# Designing a minibinder against the Obg G domain

The target is the OBG-type G domain of the GTPase Obg from Ehrlichia canis.

Target sequence: SDVGIIGLPNAGKSSFLASCTNSKTKIADYPFTTLEPHLGVAFIDNTELVLADIPGLIPGAHLGHGIGDKFLKHIERCSILLHIIDCTLDNIIESYECIRKELSFYNKELSNKTEFIVLNKSDLLDKKEINQKKQILSNHTKKEIFISSIKNNRYPILSTLIKQIHK

Starting binder, the first baseline: SIAEQYLMLLIFFIREGRKEEAEKYFDLFMKEAPEELKMTLDEFEEDLKEAKKEAKKNKDEKRYETLEYAIKRWEKSRQ

Modelled complex:
Amino acid sequence: SDVGIIGLPNAGKSSFLASCTNSKTKIADYPFTTLEPHLGVAFIDNTELVLADIPGLIPGAHLGHGIGDKFLKHIERCSILLHIIDCTLDNIIESYECIRKELSFYNKELSNKTEFIVLNKSDLLDKKEINQKKQILSNHTKKEIFISSIKNNRYPILSTLIKQIHK
Amino acid sequence: SIAEQYLMLLIFFIREGRKEEAEKYFDLFMKEAPEELKMTLDEFEEDLKEAKKEAKKNKDEKRYETLEYAIKRWEKSRQ
């Protein structure tokens, strides 16, 4: 996989993947696991981009028995991470840090992967609120932040990911 | 699910020693979670006890108090 999609449960990872791709279930590219990531392929500018929503990986770190090395190997194989954050949450910084700490807790090298942030569900907030949330997060991290809604064209996000992978 | 989100935030706030937020998310989790999900807290109990010992050794009073609260509340919820 080129891109690993991470984020808290209910952040909208699966719907984001579906909107970008002709989403497909499981691919043999993730051997050694009983839980398979949902994979999708986006075709943009004559380039193929493989994205993975790795279910149960981050929430499963403290919920079940399947968190072991097998799930985290899927993240290790991704070139970059796409962190989906529900922008309607009151605790934007903590939502971000919760996932960051889970990655670091398991393996510090995973926490160093190139990461882009998507503030998702922006259609539920007005523009002032969205800008405030983006500003709060921008003061906390230097990572590039995208705004996403159900009505957005995903092309700007996907284009940026392709450019980063081909650097 | 929303209950799984609350669980992740609960564990995060416990580990950060932010007791007031941990109390909030414990309440939200117990309200929304089905019984199967509540049972997963057993898997974290030993980790929390180890973290409490480490917090005491490091004299991290906020983290120790938050962990003590969380462990006691967890034990009470199983009664």

Every structure and outcome here comes from computational prediction, and none has been measured in an experiment.

## S1→N/Q5→Y/R15→K

Binder S1 grazes target P9 and N10, and binder R15 forms a salt bridge with target E102. Binder Q5 rests against target L8 and L89 and hydrogen-bonds to the target's P9 backbone. Is the mutant predicted to be better, worse or tied?

Far worse, with no reliable placement on the target. Lost polar contacts may contribute, but no single replacement can be blamed.

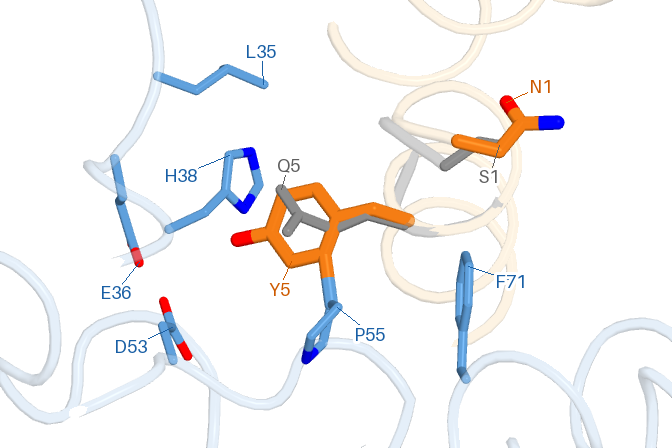
Q5→Y and S1→N (old side chains gray, new orange) near target L35, E36 and F71 (blue), with the old binder overlaid on the new pose. Dashes in these pictures mark polar contacts in a single prediction; the text goes by what most predictions agree on, which may be fewer bonds.

## M8→F/E36→S/L41→A

Binder M8, on helix 1, nestles among target L8, P9, I58, P59 and C98, while binder E36 and L41 make no lasting contact. Are these replacements expected to help or harm?

Neither, so the baseline stays. The binder shifts, and its F8 meets target L8, P9, L57 and C98, suggesting that this nonpolar patch can accommodate a ring.

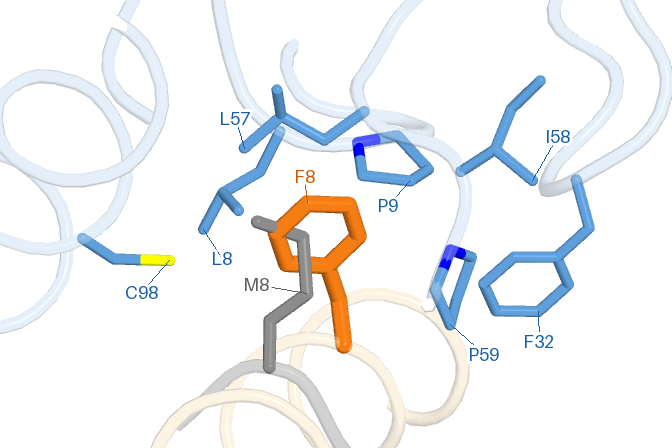
M8→F among target L8, P9, L57 and C98.

## E4→Q

Binder E4, early in helix 1, leans on target P9. Does the mutant bind more tightly in the model?

No, predicted binding is weaker and the pose is uncertain. Glutamine keeps roughly the same shape, so the negative charge may matter, although the proline contact does not explain why.

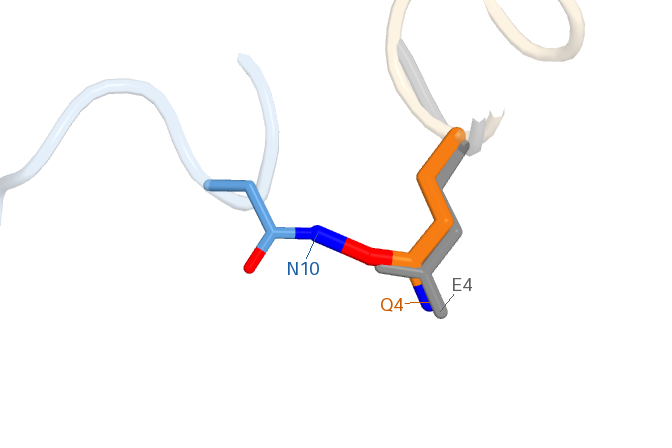
E4→Q near target N10, with the old binder overlaid on the new pose.

## L9→Q/L37→I/E43→L

Binder L9 touches target L8. On binder helix 3, E43 touches target H65 and L37 has no steady partner. Is a colleague justified in expecting poorer binding?

Yes, predicted binding is far poorer, with no dependable pose. A polar amide may suit the target's leucine badly, though that replacement is not tested alone.

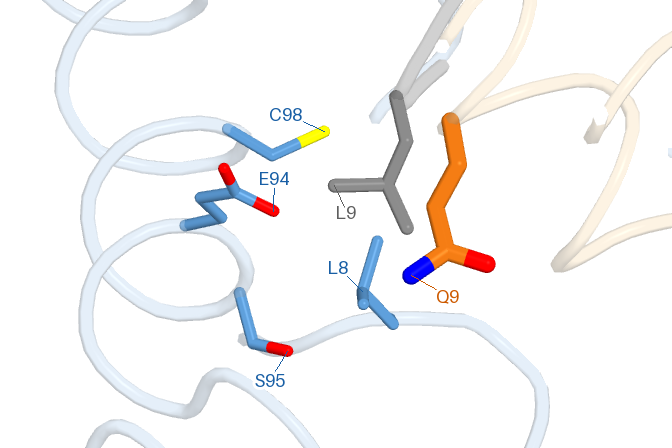
L9→Q beside target L8, E94, S95 and C98.

## R15→Y

Binder R15, on helix 1, pairs with target E102. Is computed binding increased, decreased or unchanged?

Decreased, and the binder's placement is unclear. Neutral tyrosine cannot form the salt bridge, which is the likely cost.

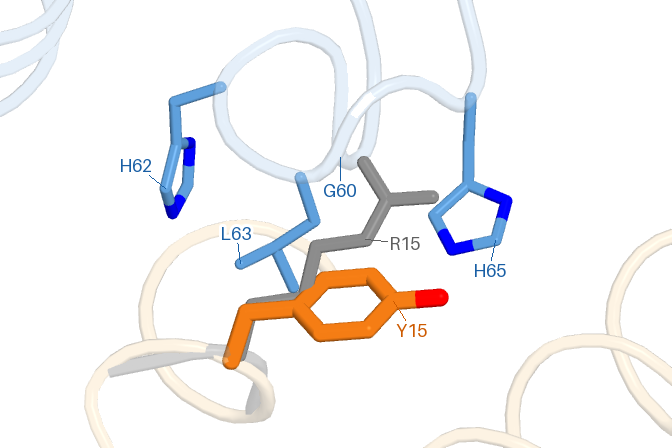
R15→Y near target H62, L63 and H65, with the old binder overlaid on the new pose.

## Q5→L/R15→H/E43→F

Binder Q5 contacts target L8, L89 and the P9 backbone, while binder R15 and E43 meet target E102 and H65, respectively. Does the prediction come out better, worse or level?

Far worse, and no clear pose emerges. Leucine cannot keep the hydrogen bond and histidine is a poor salt-bridge partner, so several losses may add up.

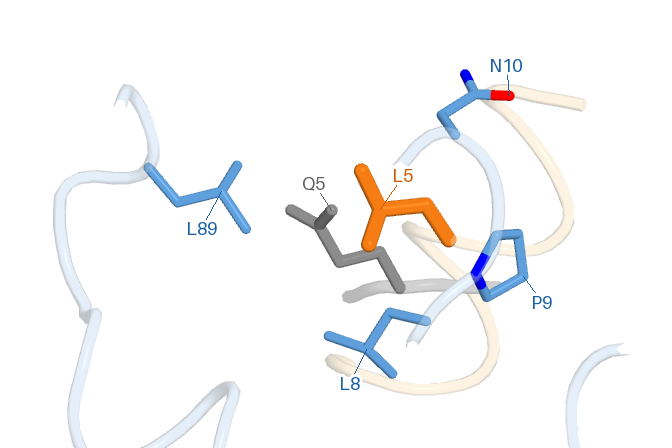
Q5→L beside target L8, P9, N10 and L89.

## E4→Y/L9→Y/R18→K

Binder E4 and L9 touch target P9 and L8, respectively, and binder loop residue R18 forms a salt bridge with target E94. Is the modelled effect helpful or harmful?

Very harmful, leaving the pose unresolved. The bulky tyrosines may crowd helix 1 against the target, but their effects cannot be separated from the lysine's.

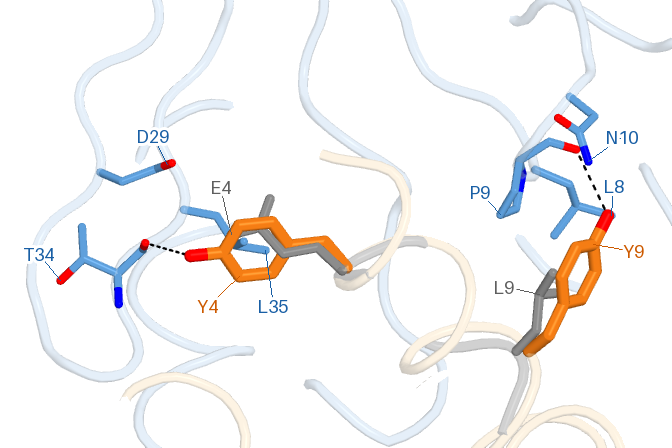
L9→Y and E4→Y near target L8, P9 and N10, with the old binder overlaid on the new pose.

## Q5→Y/I11→N/K24→S

Of these binder residues, only Q5 steadily engages the target, at L8, L89 and the P9 backbone. Is tighter binding predicted?

No, it is predicted to be far weaker, without a trustworthy pose. Tyrosine may fit awkwardly, or asparagine may destabilize helix 1.

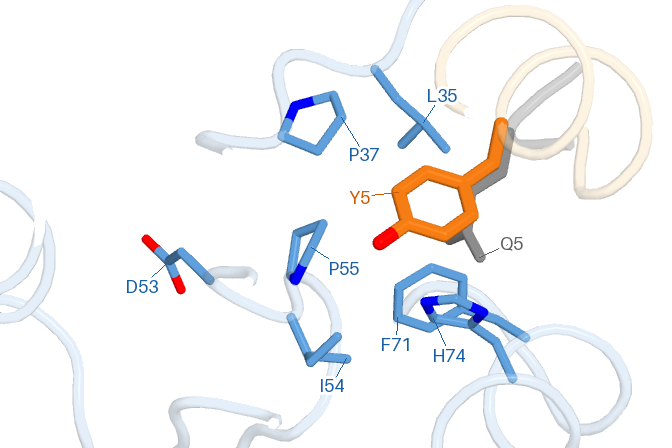
Q5→Y near target L35, P55 and F71, with the old binder overlaid on the new pose.

## F12→Y/F13→H/E43→D

Binder F12 lies across target E94, E97, C98 and K101. Binder F13 also touches target E94, and binder E43 meets target H65. A colleague expects weaker binding: does the model agree?

No, predicted binding is stronger, and this mutant becomes the baseline. Binder Y12 covers target E97, C98 and K101, while binder D43 only brushes target H65. Binder H13 and Y25 now hydrogen-bond to target E94, which loses its salt bridge with binder R18. Histidine plausibly suits that carboxylate better than phenylalanine does, but the credit belongs to the whole set.

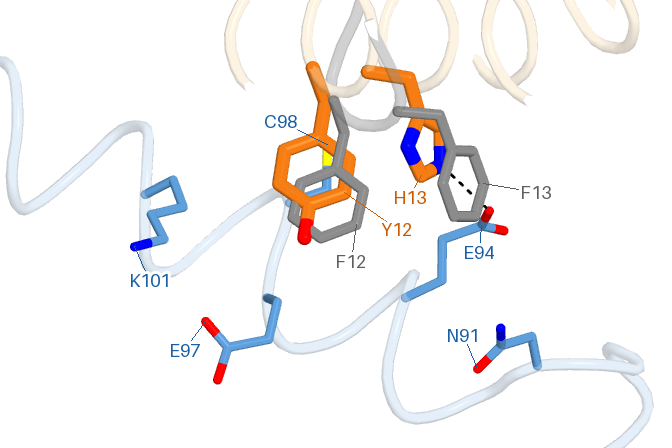
F12→Y and F13→H beside target E94, E97, C98 and K101.

## M8→Y/Y12→L/D47→E

Binder M8 sits among target L8, P9, L57, P59 and C98. Binder Y12 covers target E97, C98 and K101, and binder D47 touches target L63. Is the computed result better, worse or a tie?

Far worse, with no settled pose. Losing the ring at position 12 and crowding position 8 are both possible causes.

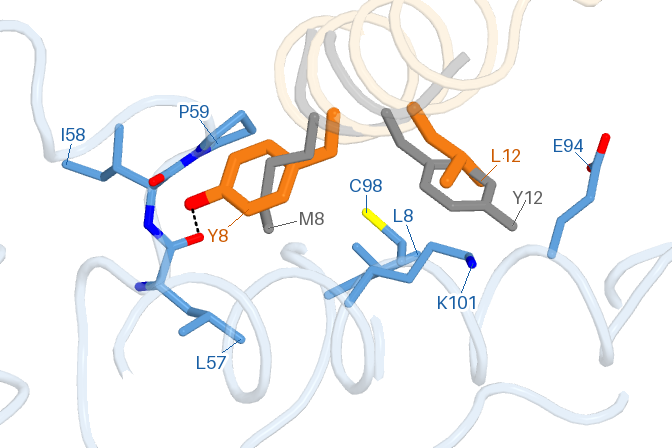
M8→Y and Y12→L among target L8, L57, C98 and K101.

## Y12→I

Binder Y12 lies along the target helix bearing E97, C98 and K101. Should isoleucine help or harm the modelled complex?

It does great harm, and the binder cannot be placed reliably. A short, branched side chain probably cannot cover the surface that tyrosine or phenylalanine spans.

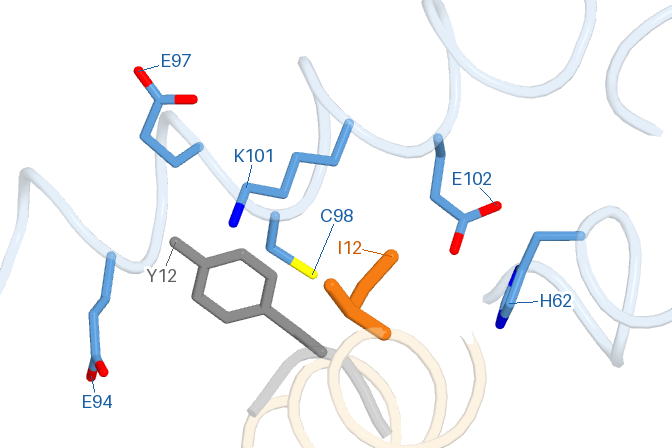
Y12→I beside target E97, C98 and K101.

## Q5→M

Binder Q5 touches target L8 and L89 and hydrogen-bonds to the target's P9 backbone. Is the mutant predicted to bind more tightly?

Yes, slightly, and M5 joins the baseline. It gives up the hydrogen bond but keeps the leucine contacts, and binder L7 reaches target P59. A flexible nonpolar chain may suit the leucines just enough to outweigh the loss.

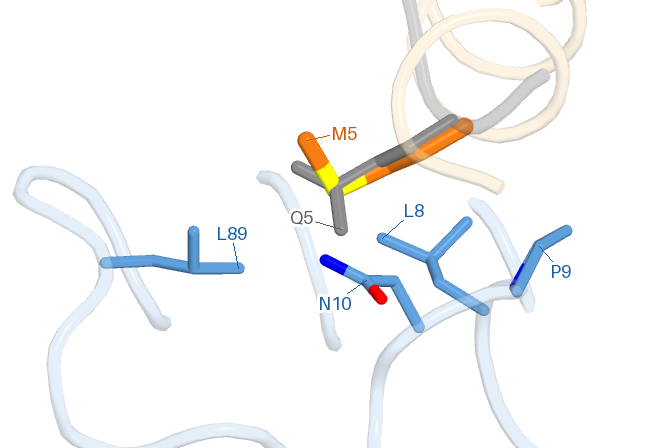
Q5→M beside target L8, P9 and L89.

## L9→F

Binder L9 now contacts target L8, E94 and C98. Would the prediction support a colleague who expects poorer binding?

No, predicted binding is comparable, and the baseline keeps L9. F9 also reaches target S95, and the shifted binder gains hydrogen bonds to target N10 and H62. Added contacts evidently need not bring a net gain.

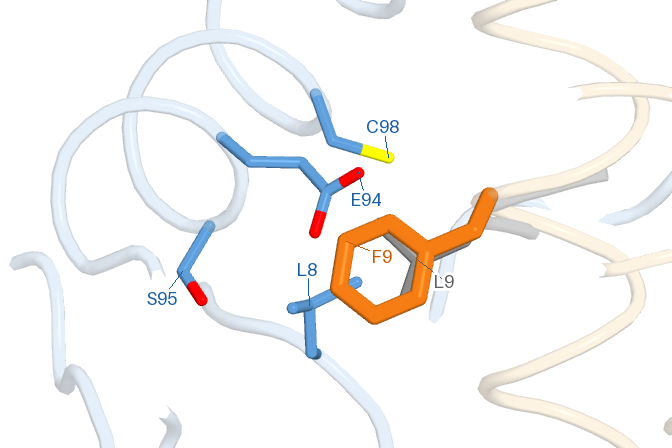
L9→F beside target L8, E94, S95 and C98.

## M5→Q/D43→E/K59→G

Binder M5 rests on target L8 and L89, while binder D43 and K59 lack steady target contacts. Does predicted binding rise, fall or hold?

It roughly holds, so the baseline stays. Binder Q5 touches target L8 and P9 and regains its backbone hydrogen bond, while binder E43 skims target L63. Glutamine and methionine seem to offer nearly equivalent solutions.

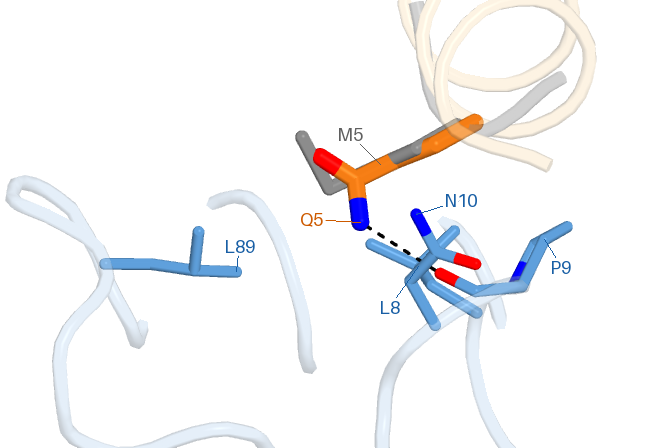
M5→Q beside target L8, P9 and L89.

## E4→F/L7→E/F44→W

Binder E4 leans on target P9, and binder L7 and F44 both meet target P59. Are these replacements computed to be helpful or harmful?

Very harmful, with no convincing pose. Removing the charge at position 4, adding one beside a proline and enlarging the ring at position 44 could each contribute.

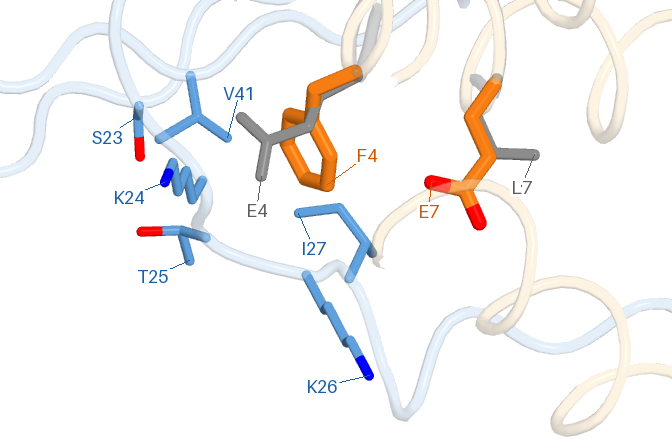
E4→F and L7→E near target K24, K26 and I27, with the old binder overlaid on the new pose.

## M5→Y/M8→Y/Y12→F

Binder M5 touches target L8 and L89; binder M8 meets target L8, P9, L57 and C98; binder Y12 covers target E97, C98 and K101. Does modelled binding tighten?

No, it weakens in the prediction. The new rings keep those partners, and binder Y8 adds contact with target H62 and a hydrogen bond to the target's L57 backbone. However, binder L7 and F44 leave target P59, so accommodating the extra bulk may cost packing elsewhere.

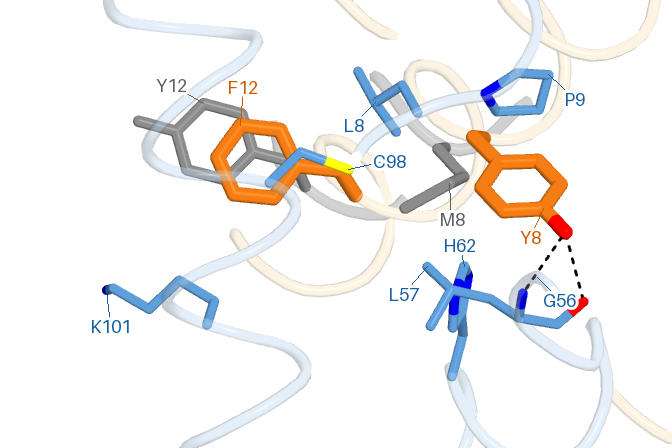
M8→Y and Y12→F among target L57, H62, C98 and K101.

## E16→D/Y25→H/D47→M

Binder E16 and D47 only graze target K101 and G60, respectively. Binder Y25, on helix 2, rests against target E94 and hydrogen-bonds to it. Is the prediction better, worse or even?

Far worse, and the pose is in doubt. The shorter histidine may fail to reach target E94, though the other replacements could matter too.

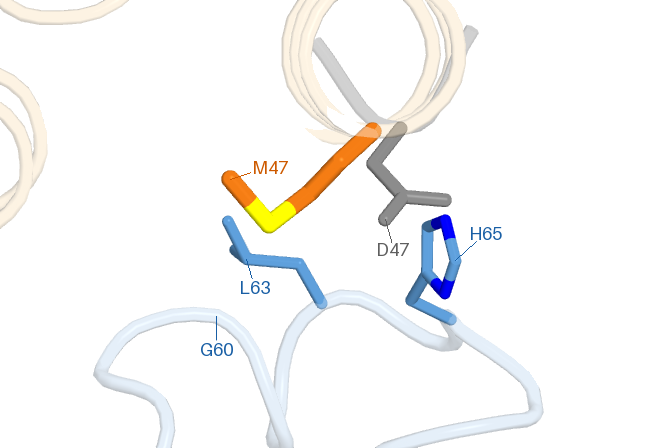
D47→M near target G60, L63 and H65, with the old binder overlaid on the new pose.

## M8→K

Binder M8 is surrounded by target L8, P9, L57 and C98. Is lysine expected to help or hurt?

It hurts greatly, leaving no credible predicted pose. Burying a charge among these largely nonpolar neighbors is probably too costly.

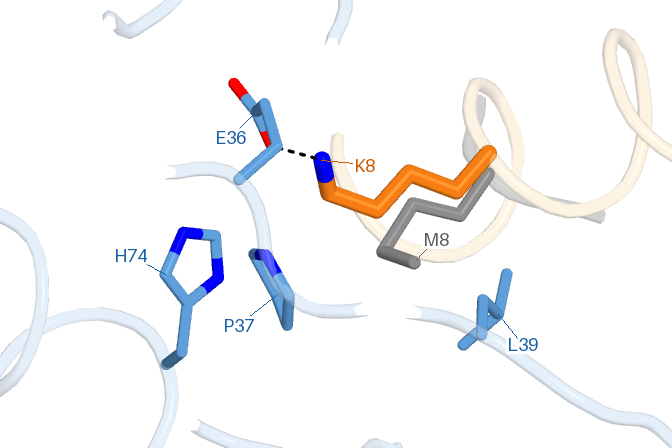
M8→K near target E36, P37, L39 and H74, with the old binder overlaid on the new pose.

## M5→Q/M8→H/L9→F

All three binder residues touch target L8. In addition, M5 meets target L89, M8 meets target P9, L57 and C98, and L9 meets target E94 and C98. Does the model bear out a colleague's suspicion of weaker binding?

No, predicted binding is stronger, and the mutant becomes the baseline. Binder H8 fits against target L8, P9, G56 and L57 and hydrogen-bonds to target E102. Binder Q5 recovers its bond to the target's P9 backbone, and binder F9 adds target S95. Since Q5 and F9 bring no gain in earlier mutants, histidine's mix of packing and polarity is an appealing explanation, but it is never tested alone.

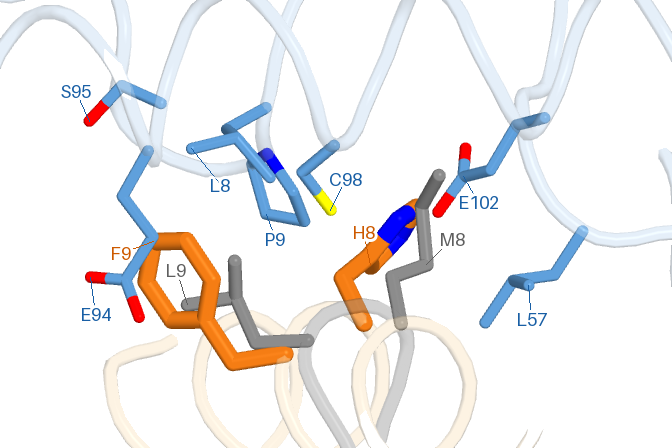
M8→H and L9→F among target L8, L57, S95, C98 and E102.

## What this target wants from a binder

The best design carries M8→H/L9→F/F12→Y/F13→H/E43→D relative to the start. Its predicted binding is far better than the starting binder's, and its interface is modelled with moderate confidence.

Final sequence: SIAEQYLHFLIYHIREGRKEEAEKYFDLFMKEAPEELKMTLDDFEEDLKEAKKEAKKNKDEKRYETLEYAIKRWEKSRQ

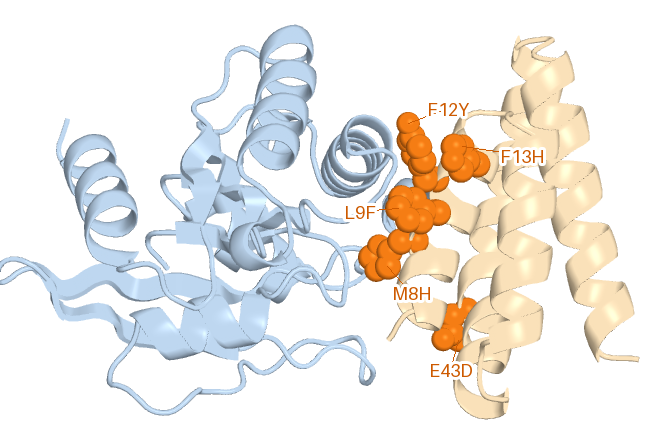
The whole final complex, with the target pale blue, the binder pale orange and side chains that differ from the start as orange spheres.

The predictions favor an interface carried by binder helix 1. Position 5 takes glutamine or methionine beside target L8. Position 8 accepts methionine or phenylalanine, and the best combination has a histidine that reaches target E102. Position 9 suits leucine or phenylalanine, and position 12 favors an aromatic ring across target E97, C98 and K101.

Around this core, the favored design offers hydrogen bonds to target E94 from binder H13 and Y25, and keeps binder E4 and R15, the latter ending up against target F105. Binder helix 3 adds support, with F44 on target L57 and P59 and D47 at target G60 and H62.

The predictions argue most directly against lysine at binder position 8, isoleucine at 12, glutamine at 4 and tyrosine at 15. Tyrosine at 5, 8 or 9 also appears only in poorer mutants, though always alongside other replacements.